User: A glutamate juts from a helix of my target, a VOC family protein from Hyphomicrobiales, beside a patch of alanines. How does the minibinder meet it?

Target: MKLAHINLVARDAEALAAFYVSVMNCELLRGPKVLSGEKISRGNGLSNSEIYTIWLKFPDLEHPFLEIHEHTVTHHRDQPRVNEPGFGHLSFQVEDISDALSKIIQAGGTQIGQVTDFGAPDEPYLIAYARDPEGNVLELEQNWQ

Starting binder: VIFDKDSKKKLKAAIKELSKIKKRLLKKRSRLSNREWAFYILFDKLDEKLEKIKKGGKGDKEVEKLKSRILNVINLYKVFQ

Backbone model:
């Protein structure tokens, strides 16, 4: 079994794709493309499903890739809390956590809490939490050893 | 249901800016970076949505959504240029 992709559902797929391209240096792998038809609807259990789809690859990785779906009919959700059951967050290793947070904020994301050092006194290990423009939780790690 | 004058003016400005960026990127062609290529394709898809609105079947909410989507992508392109 191999992890093929991670799916994000978006209200604005272009803005979300532009965020991951700009902040995470993702590359356009496929689309944007509209998916629809009986097989799509049968597969996902939605009547008359129509999905605007964008695939992004992470730098130097074939898999997993990032799949962004924007459904024509979408349901509102409140942005997930850090402690809500479900897919919690994606974690990214960064060289400079302050720079990464600045990019996230400029790109329409937000910061959660404070940058925190979990490392040894002379070996800092920095962690921060943030959100992408759709409110999904992201974790940033600097010096994770 | 109304286009206010400010919203229509802002949409026209966004469309003009979108067109300028696309023309600039198109001239680079084979010299486009992966980032520039991704943005060019996103802008091309936003143009497709704009053409659908021109053909009809639009409301104030759809127009405001499209304006917001165009401006969001333009802003990201400019900030990280």
């Amino acid at each position: 079994m191999k992890l093929a992709h991670i799916n994000l559902v978006a209200r604005d797929a272009e803005a979300l794709a532009a965020f991951y391209v700009s902040v995470m240096n993702c590359e356009l792998l496929r689309g944007p493309k509209v998916l629809s038809g009986e097989k799509i609807s049968r597969g996902n259990g939605l009547s008359n499903s129509e999905i605007y789809t964008i695939w992004l690859k992470f730098p130097d990785l074939e898999h997993p890739f990032l799949e962004i779906h924007e459904h024509t009919v979408t349901h509102h959700r409140d942005q997930p809390r850090v402690n809500e059951p479900g897919f919690g967050h994606l974690s990214f290793q960064v060289e400079d956590i302050s720079d990464a947070l600045s990019k996230i904020i400029q790109a329409g994301g937000t910061q959660i809490g404070q940058v925190t050092d979990f490392g040894a006194p002379d070996e800092p290990y920095l962690i921060a939490y943030a959100r992408d423009p759709e409110g999904n939780v992201l974790e940033l790690e600097q010096n994770w050893q | 249901v109304i286009f206010d004058k400010d919203s229509k003016k802002k949409l026209k400005a966004a469309i003009k800016e979108l067109s300028k960026i696309k023309k600039r990127l198109l001239k680079k062609r084979s010299r486009l970076s992966n980032r520039e290529w991704a943005f060019y394709i996103l802008f091309d898809k936003l143009d497709e949505k704009l053409e659908k609105i021109k053909k009809g079947g639009k409301g104030d909410k759809e127009v405001e959504k499209l304006k917001s989507r165009i401006l969001n992508v333009i802003n990201l392109y400019k900030v990280f240029q």

Model: That is the target's E14, paired with binder K49 and R69. The binder's second helix lies across target A17, A18, V21 and P32, while its third runs from D12 to A107. All structures and binding changes here come from computer prediction, not lab measurement.

User: Call the best design so far the parent. True or false: with I41A, L42F and R69K, the binder is predicted to bind less well than the parent.

Model: True, far less well. On the second helix, A41 only grazes target L28 and P32, while F42 trades target E14 for V21, P32 and I54. On the third, K69 loses the salt bridge to target D12. This trial cannot separate their effects.

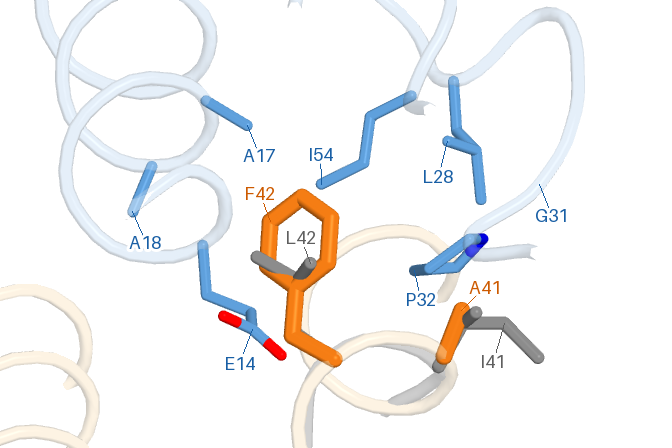
L42F and I41A near target A18, L28 and P32, with old side chains gray, new ones orange and target residues blue. These views use one predicted model apiece and draw its polar contacts as dashes; some don't hold up in repeat predictions, and the text doesn't count them.

User: Is R69K alone a stronger predicted binder?

Model: No, far weaker. R69 bridges target D12, E14 and E70, whereas lysine misses E70, and binder R35 also leaves target V21. Arginine's broad charged tip probably spans this acidic cluster better.

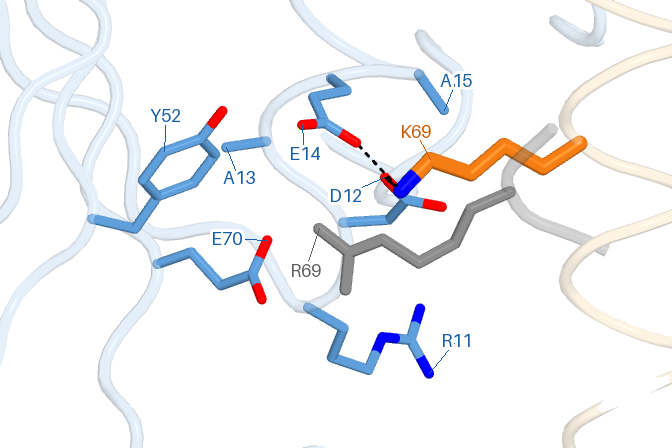
R69K with target D12, E14 and E70.

User: Does K65R tend to improve or spoil predicted binding?

Model: Seemingly neither, so the parent stays. K65, on the third helix, has no lasting contact. Arginine reaches target E70 and the R11 backbone, while binder L42 loses target A17. Added polar contacts need not bring a gain.

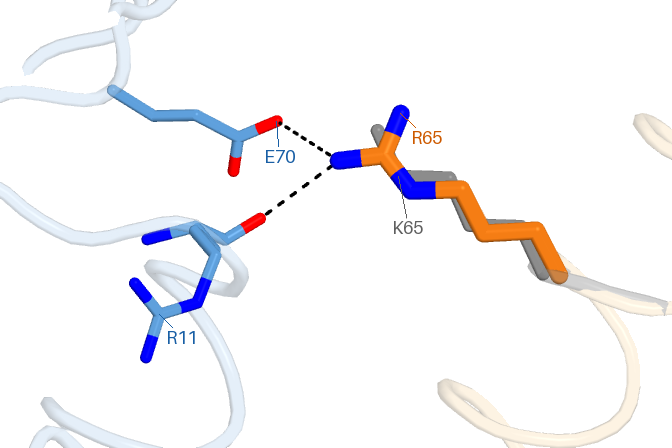
K65R with target R11 and E70.

User: True or false: R35E, A38F and L42I together weaken modelled binding.

Model: True, it is weaker. E35 keeps target V21 and hydrogen-bonds to S22. F38 spreads from target V21 onto A17, A18, L28 and L56, but I42 leaves A17 and A18. The bulky ring may crowd its neighbour, though no replacement is isolated.

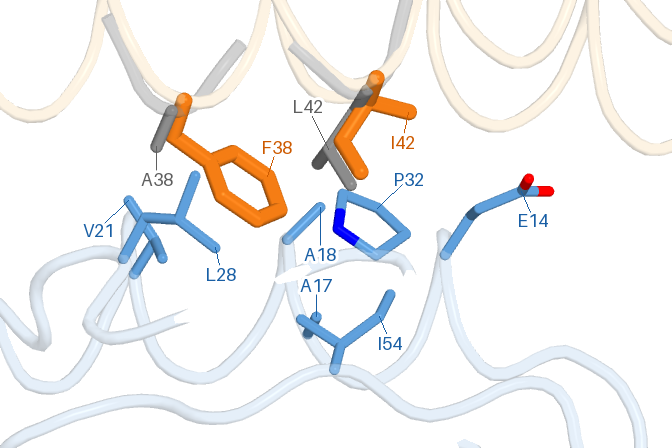
A38F and L42I with target A17, A18, V21 and L28.

User: Is the R69Y, N75D, L76H variant predicted to be stronger?

Model: No, far weaker, with no reliable placement on the target. Tyrosine removes the charge facing the acidic cluster, and histidine puts a polar ring where L76 meets target A18 and A107. Either could matter; binder N75 only brushes target Q106.

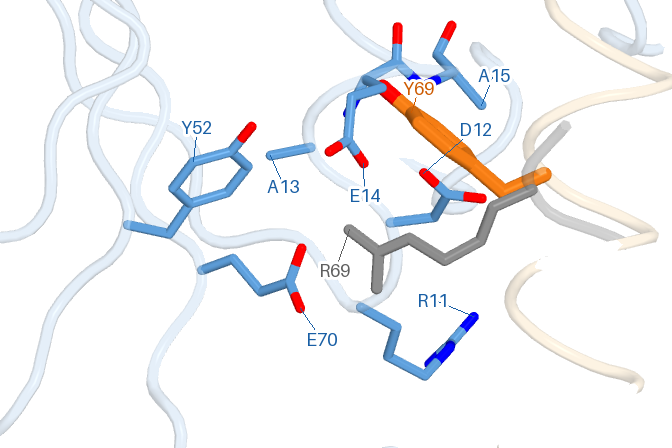
R69Y overlaid on the parent's pose, near target D12, E14 and E70.

User: Do I41V, L76Q and F80I improve or spoil predicted binding?

Model: They spoil it badly, and the pose becomes uncertain. Valine shortens the side chain facing target L28 and P32, glutamine brings polarity to the alanine patch, and isoleucine removes the ring lying on target S22, K103, Q106 and A107. Lost hydrophobic packing is a plausible cause.

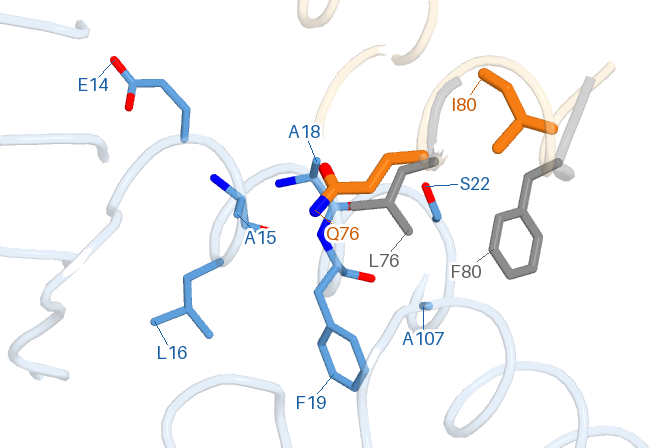
L76Q and F80I overlaid on the parent's pose, near target A18, S22 and A107.

User: True or false: K49F, L76F and F80D lower predicted affinity.

Model: True, sharply. No dependable complex emerges, so I can only infer why. F49 cannot form lysine's salt bridge to target E14, F76 adds bulk against the alanines, and D80 puts charge where a ring packs.

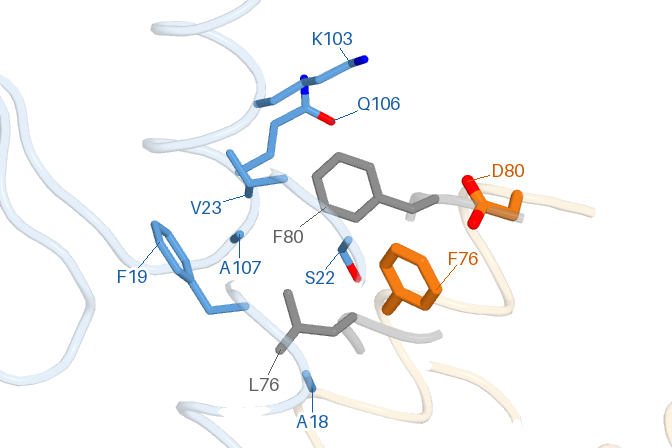
L76F and F80D overlaid on the parent's pose, near target A18, S22 and A107.

User: Is the N34R, R69K, F80Y variant expected to bind more strongly?

Model: No, far more weakly, without a settled pose. Binder N34, which hydrogen-bonds to target E27, becomes longer and charged, and the ring at 80 gains a hydroxyl. R69K is costly alone, so the others' share is unknown.

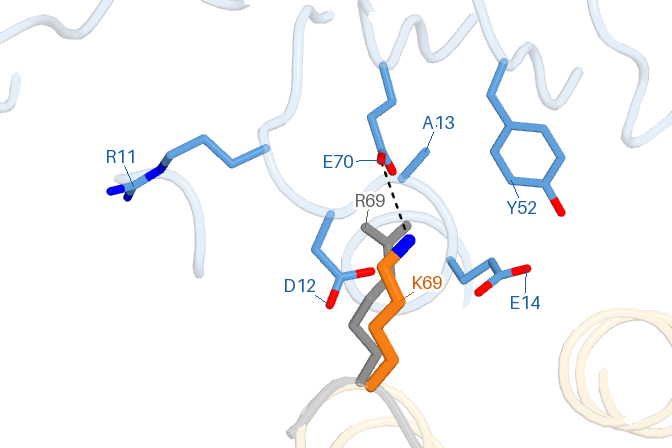
R69K with target D12, E14, Y52 and E70.

User: Do F39H, K65R and F80K help or harm modelled binding?

Model: They harm it greatly, leaving the placement unresolved. K65R alone is neutral, which points toward the lost phenylalanines: F39 rests on target A18, and F80 around S22 and A107. Polar side chains may suit those contacts poorly.

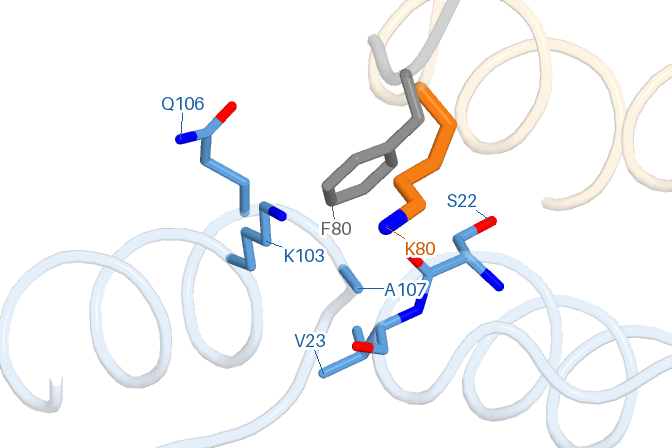
F80K overlaid on the parent's pose, near target S22, K103 and A107.

User: True or false: N34Q, L76F and F80Y reduce predicted binding.

Model: True, greatly, and no trustworthy pose remains. Each keeps its general chemistry but grows, facing target E27, A18 and S22 respectively. The fit may be too close for that, though the culprit is unclear.

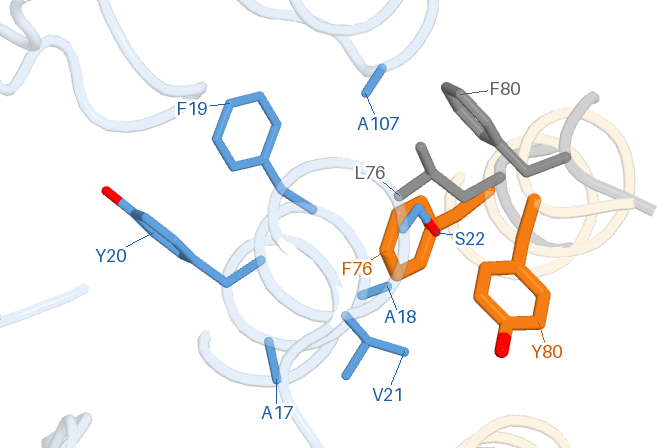
L76F and F80Y overlaid on the parent's pose, near target A18, F19 and S22.

User: Is V73A a stronger predicted binder?

Model: No, far weaker. V73, on the third helix, packs against target E14; alanine makes no stable contact, and binder L42 loses target A17. Valine probably supports the glutamate's hydrocarbon portion while other residues pair with its charge.

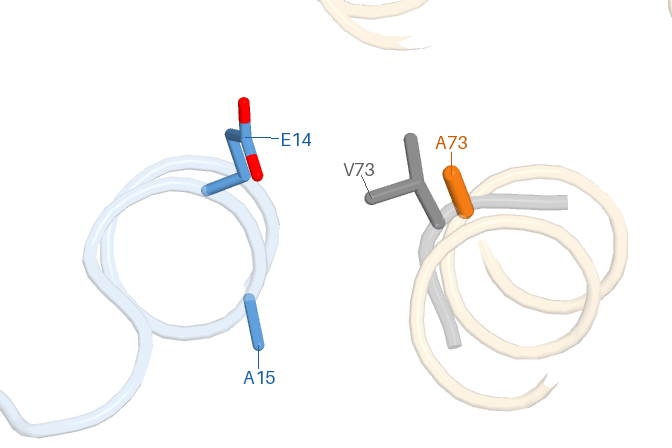
V73A with target E14 and A15.

User: Does R35Q improve or spoil predicted binding?

Model: It improves it and becomes the parent. Like arginine, glutamine packs on target V21, but it also touches N25 and hydrogen-bonds to its backbone. The shorter, neutral amide seems to suit this loop. Elsewhere, binder L76 gains target A15, F19 and S22, while F80 loses K103 and A107, and L42 loses A17.

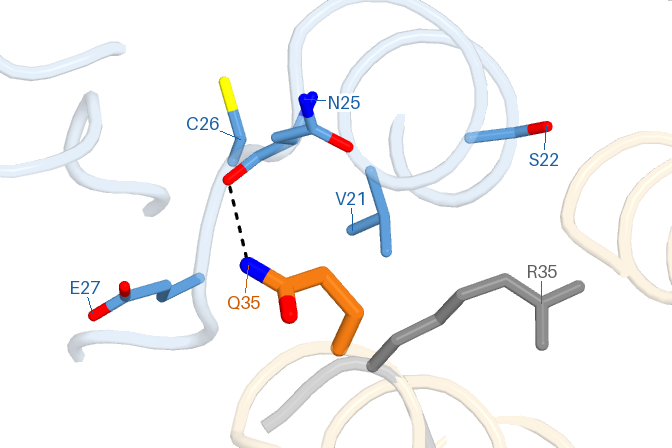
R35Q with target V21, S22 and N25.

User: True or false: adding K49Y, R69Y and L76M weakens predicted binding.

Model: True, severely, with no credible pose. The tyrosines remove the positive partners of target E14, including R69, which in this parent also hydrogen-bonds to the target R11 backbone. That likely hurts, and it obscures methionine's effect at the alanine patch.

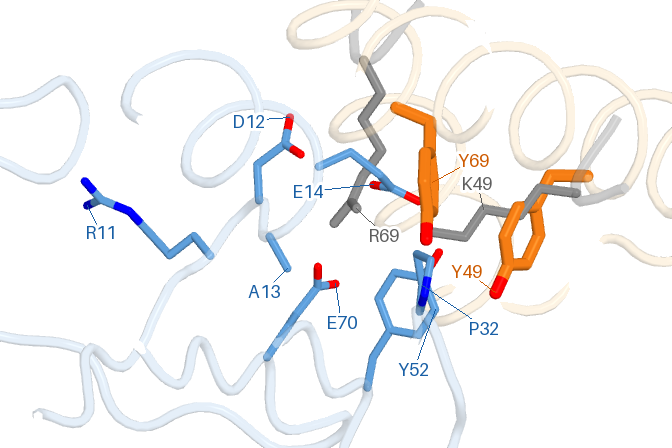
R69Y and K49Y overlaid on the parent's pose, near target D12, E14 and E70.

User: Is the N34A, L46E, F80A variant stronger in the predictions?

Model: No, far weaker, and its position is uncertain. A34 cannot make asparagine's hydrogen bond to target E27, and A80 lacks the ring covering target S22. Binder L46 just skims target E14, so glutamate there might be repelled.

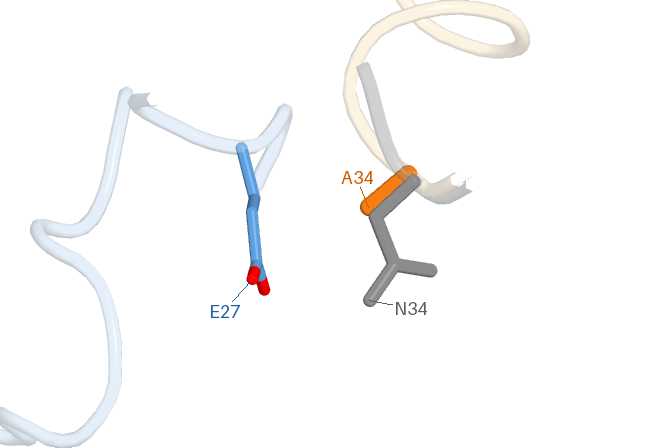
N34A overlaid on the parent's pose, near target E27.

User: Do N34P, K49R and L76I improve or spoil predicted binding?

Model: They improve it, and all carry forward. P34 touches target E27 without the hydrogen bond. R49 keeps the bridge to target E14 but leaves Y52. I76 retains target A15, A18 and A107 while losing F19 and S22, and binder L42 regains target A17. These contacts do not explain the gain, and no single replacement can take credit.

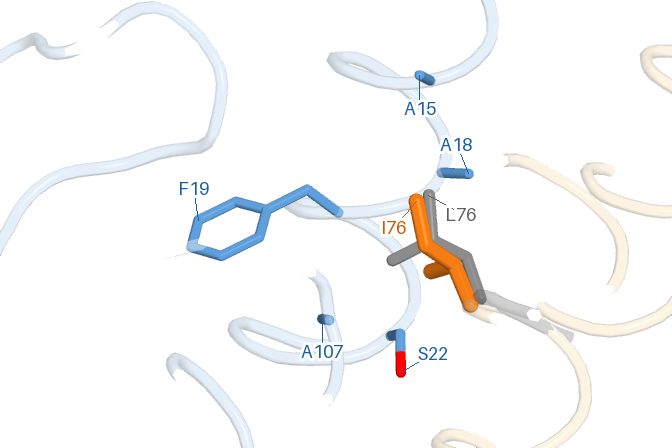
L76I with target A15, A18 and A107.

User: True or false: A38E, K45R and V79E lower predicted affinity.

Model: True, by a lot, and the binder finds no convincing pose. Glutamates replace the small nonpolar groups against target V21 and against Q106 and A107, where burying charge could be costly. Arginine's effect, where K45 lies on target P32, is unresolved.

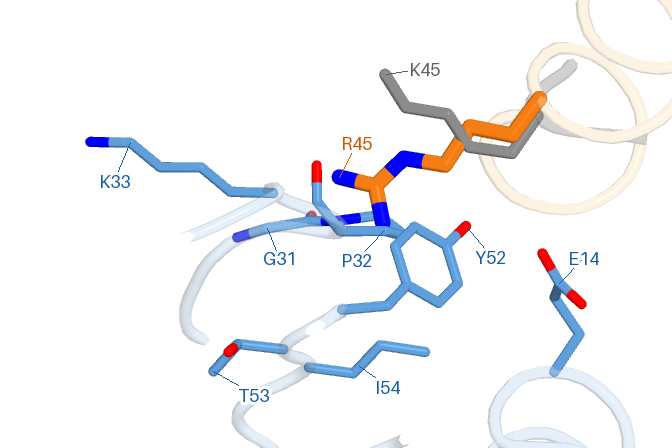
K45R overlaid on the parent's pose, near target P32 and Y52.

User: Is R69K on this parent a stronger predicted binder?

Model: No, weaker. Lysine bridges target E14 and E70 but loses the D12 salt bridge and the R11 backbone bond. Binder L46 gains target E14, and I41 loses P32. Again, lysine seems unable to serve the whole cluster.

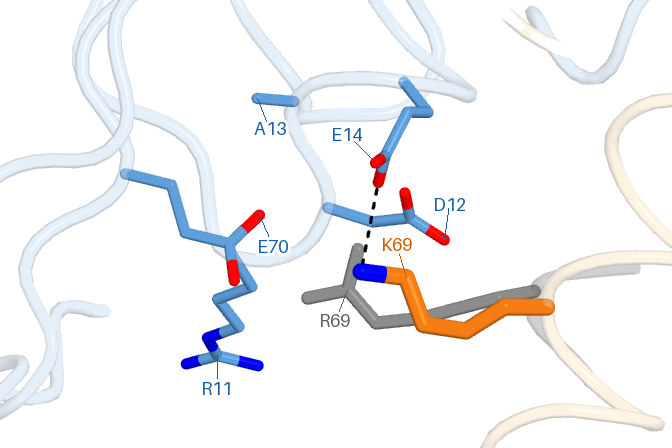
R69K with target R11, D12, E14 and E70.

User: Do K45M, N72Y and V79D improve or spoil modelled binding?

Model: They spoil it badly. M45 adds target Y52 to P32, and Y72 packs on target A15 and G108, where asparagine hardly reaches. But D79 loses target A107, I76 loses A15, and F80 loses its backbone bond to S22. The third helix may be unseated, so the parent stays.

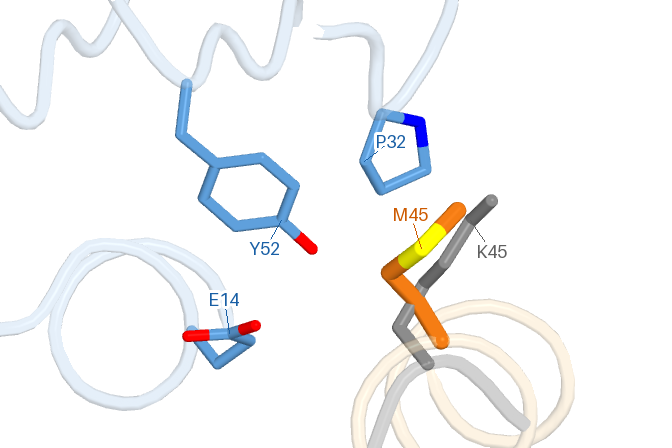
K45M with target E14, P32 and Y52.

User: Which design is best overall, and what does this target want?

Model: The best carries N34P, R35Q, K49R and L76I, with a confidently modelled interface and better predicted binding than the start.

Final binder: VIFDKDSKKKLKAAIKELSKIKKRLLKKRSRLSPQEWAFYILFDKLDERLEKIKKGGKGDKEVEKLKSRILNVINIYKVFQ

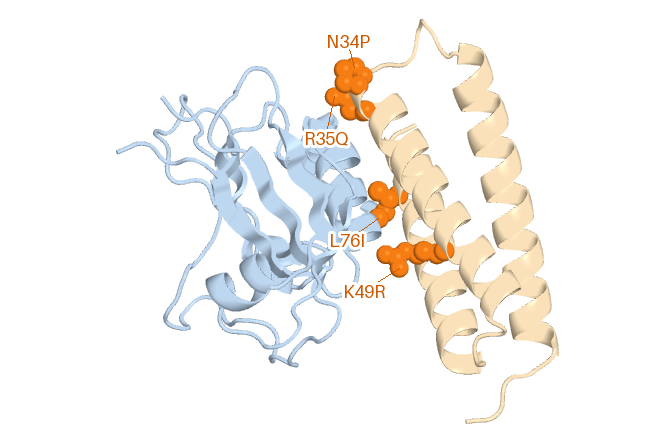
The final complex, with the target pale blue, the binder pale orange and changed side chains as orange spheres.

The predictions favor arginine at binder 69 for target D12, E14 and E70, valine at 73 against E14, and glutamine at 35 for the N25 backbone. Single replacements support each of these.

More tentatively, they favor a positive side chain at binder 49 and nonpolar cover for the surface around target A18, V21 and P32: small A38, aromatic F39, and aliphatic I41 and L42. On the third helix, they favor isoleucine or leucine at 76, valine at 79 and phenylalanine at 80. Binder 34 can do without its hydrogen bond.

Avoid lysine at 69 and alanine at 73. Acids at 38 or 79, rings or polar groups at 76, and any replacement of F80 also accompany large predicted losses, though only in combinations.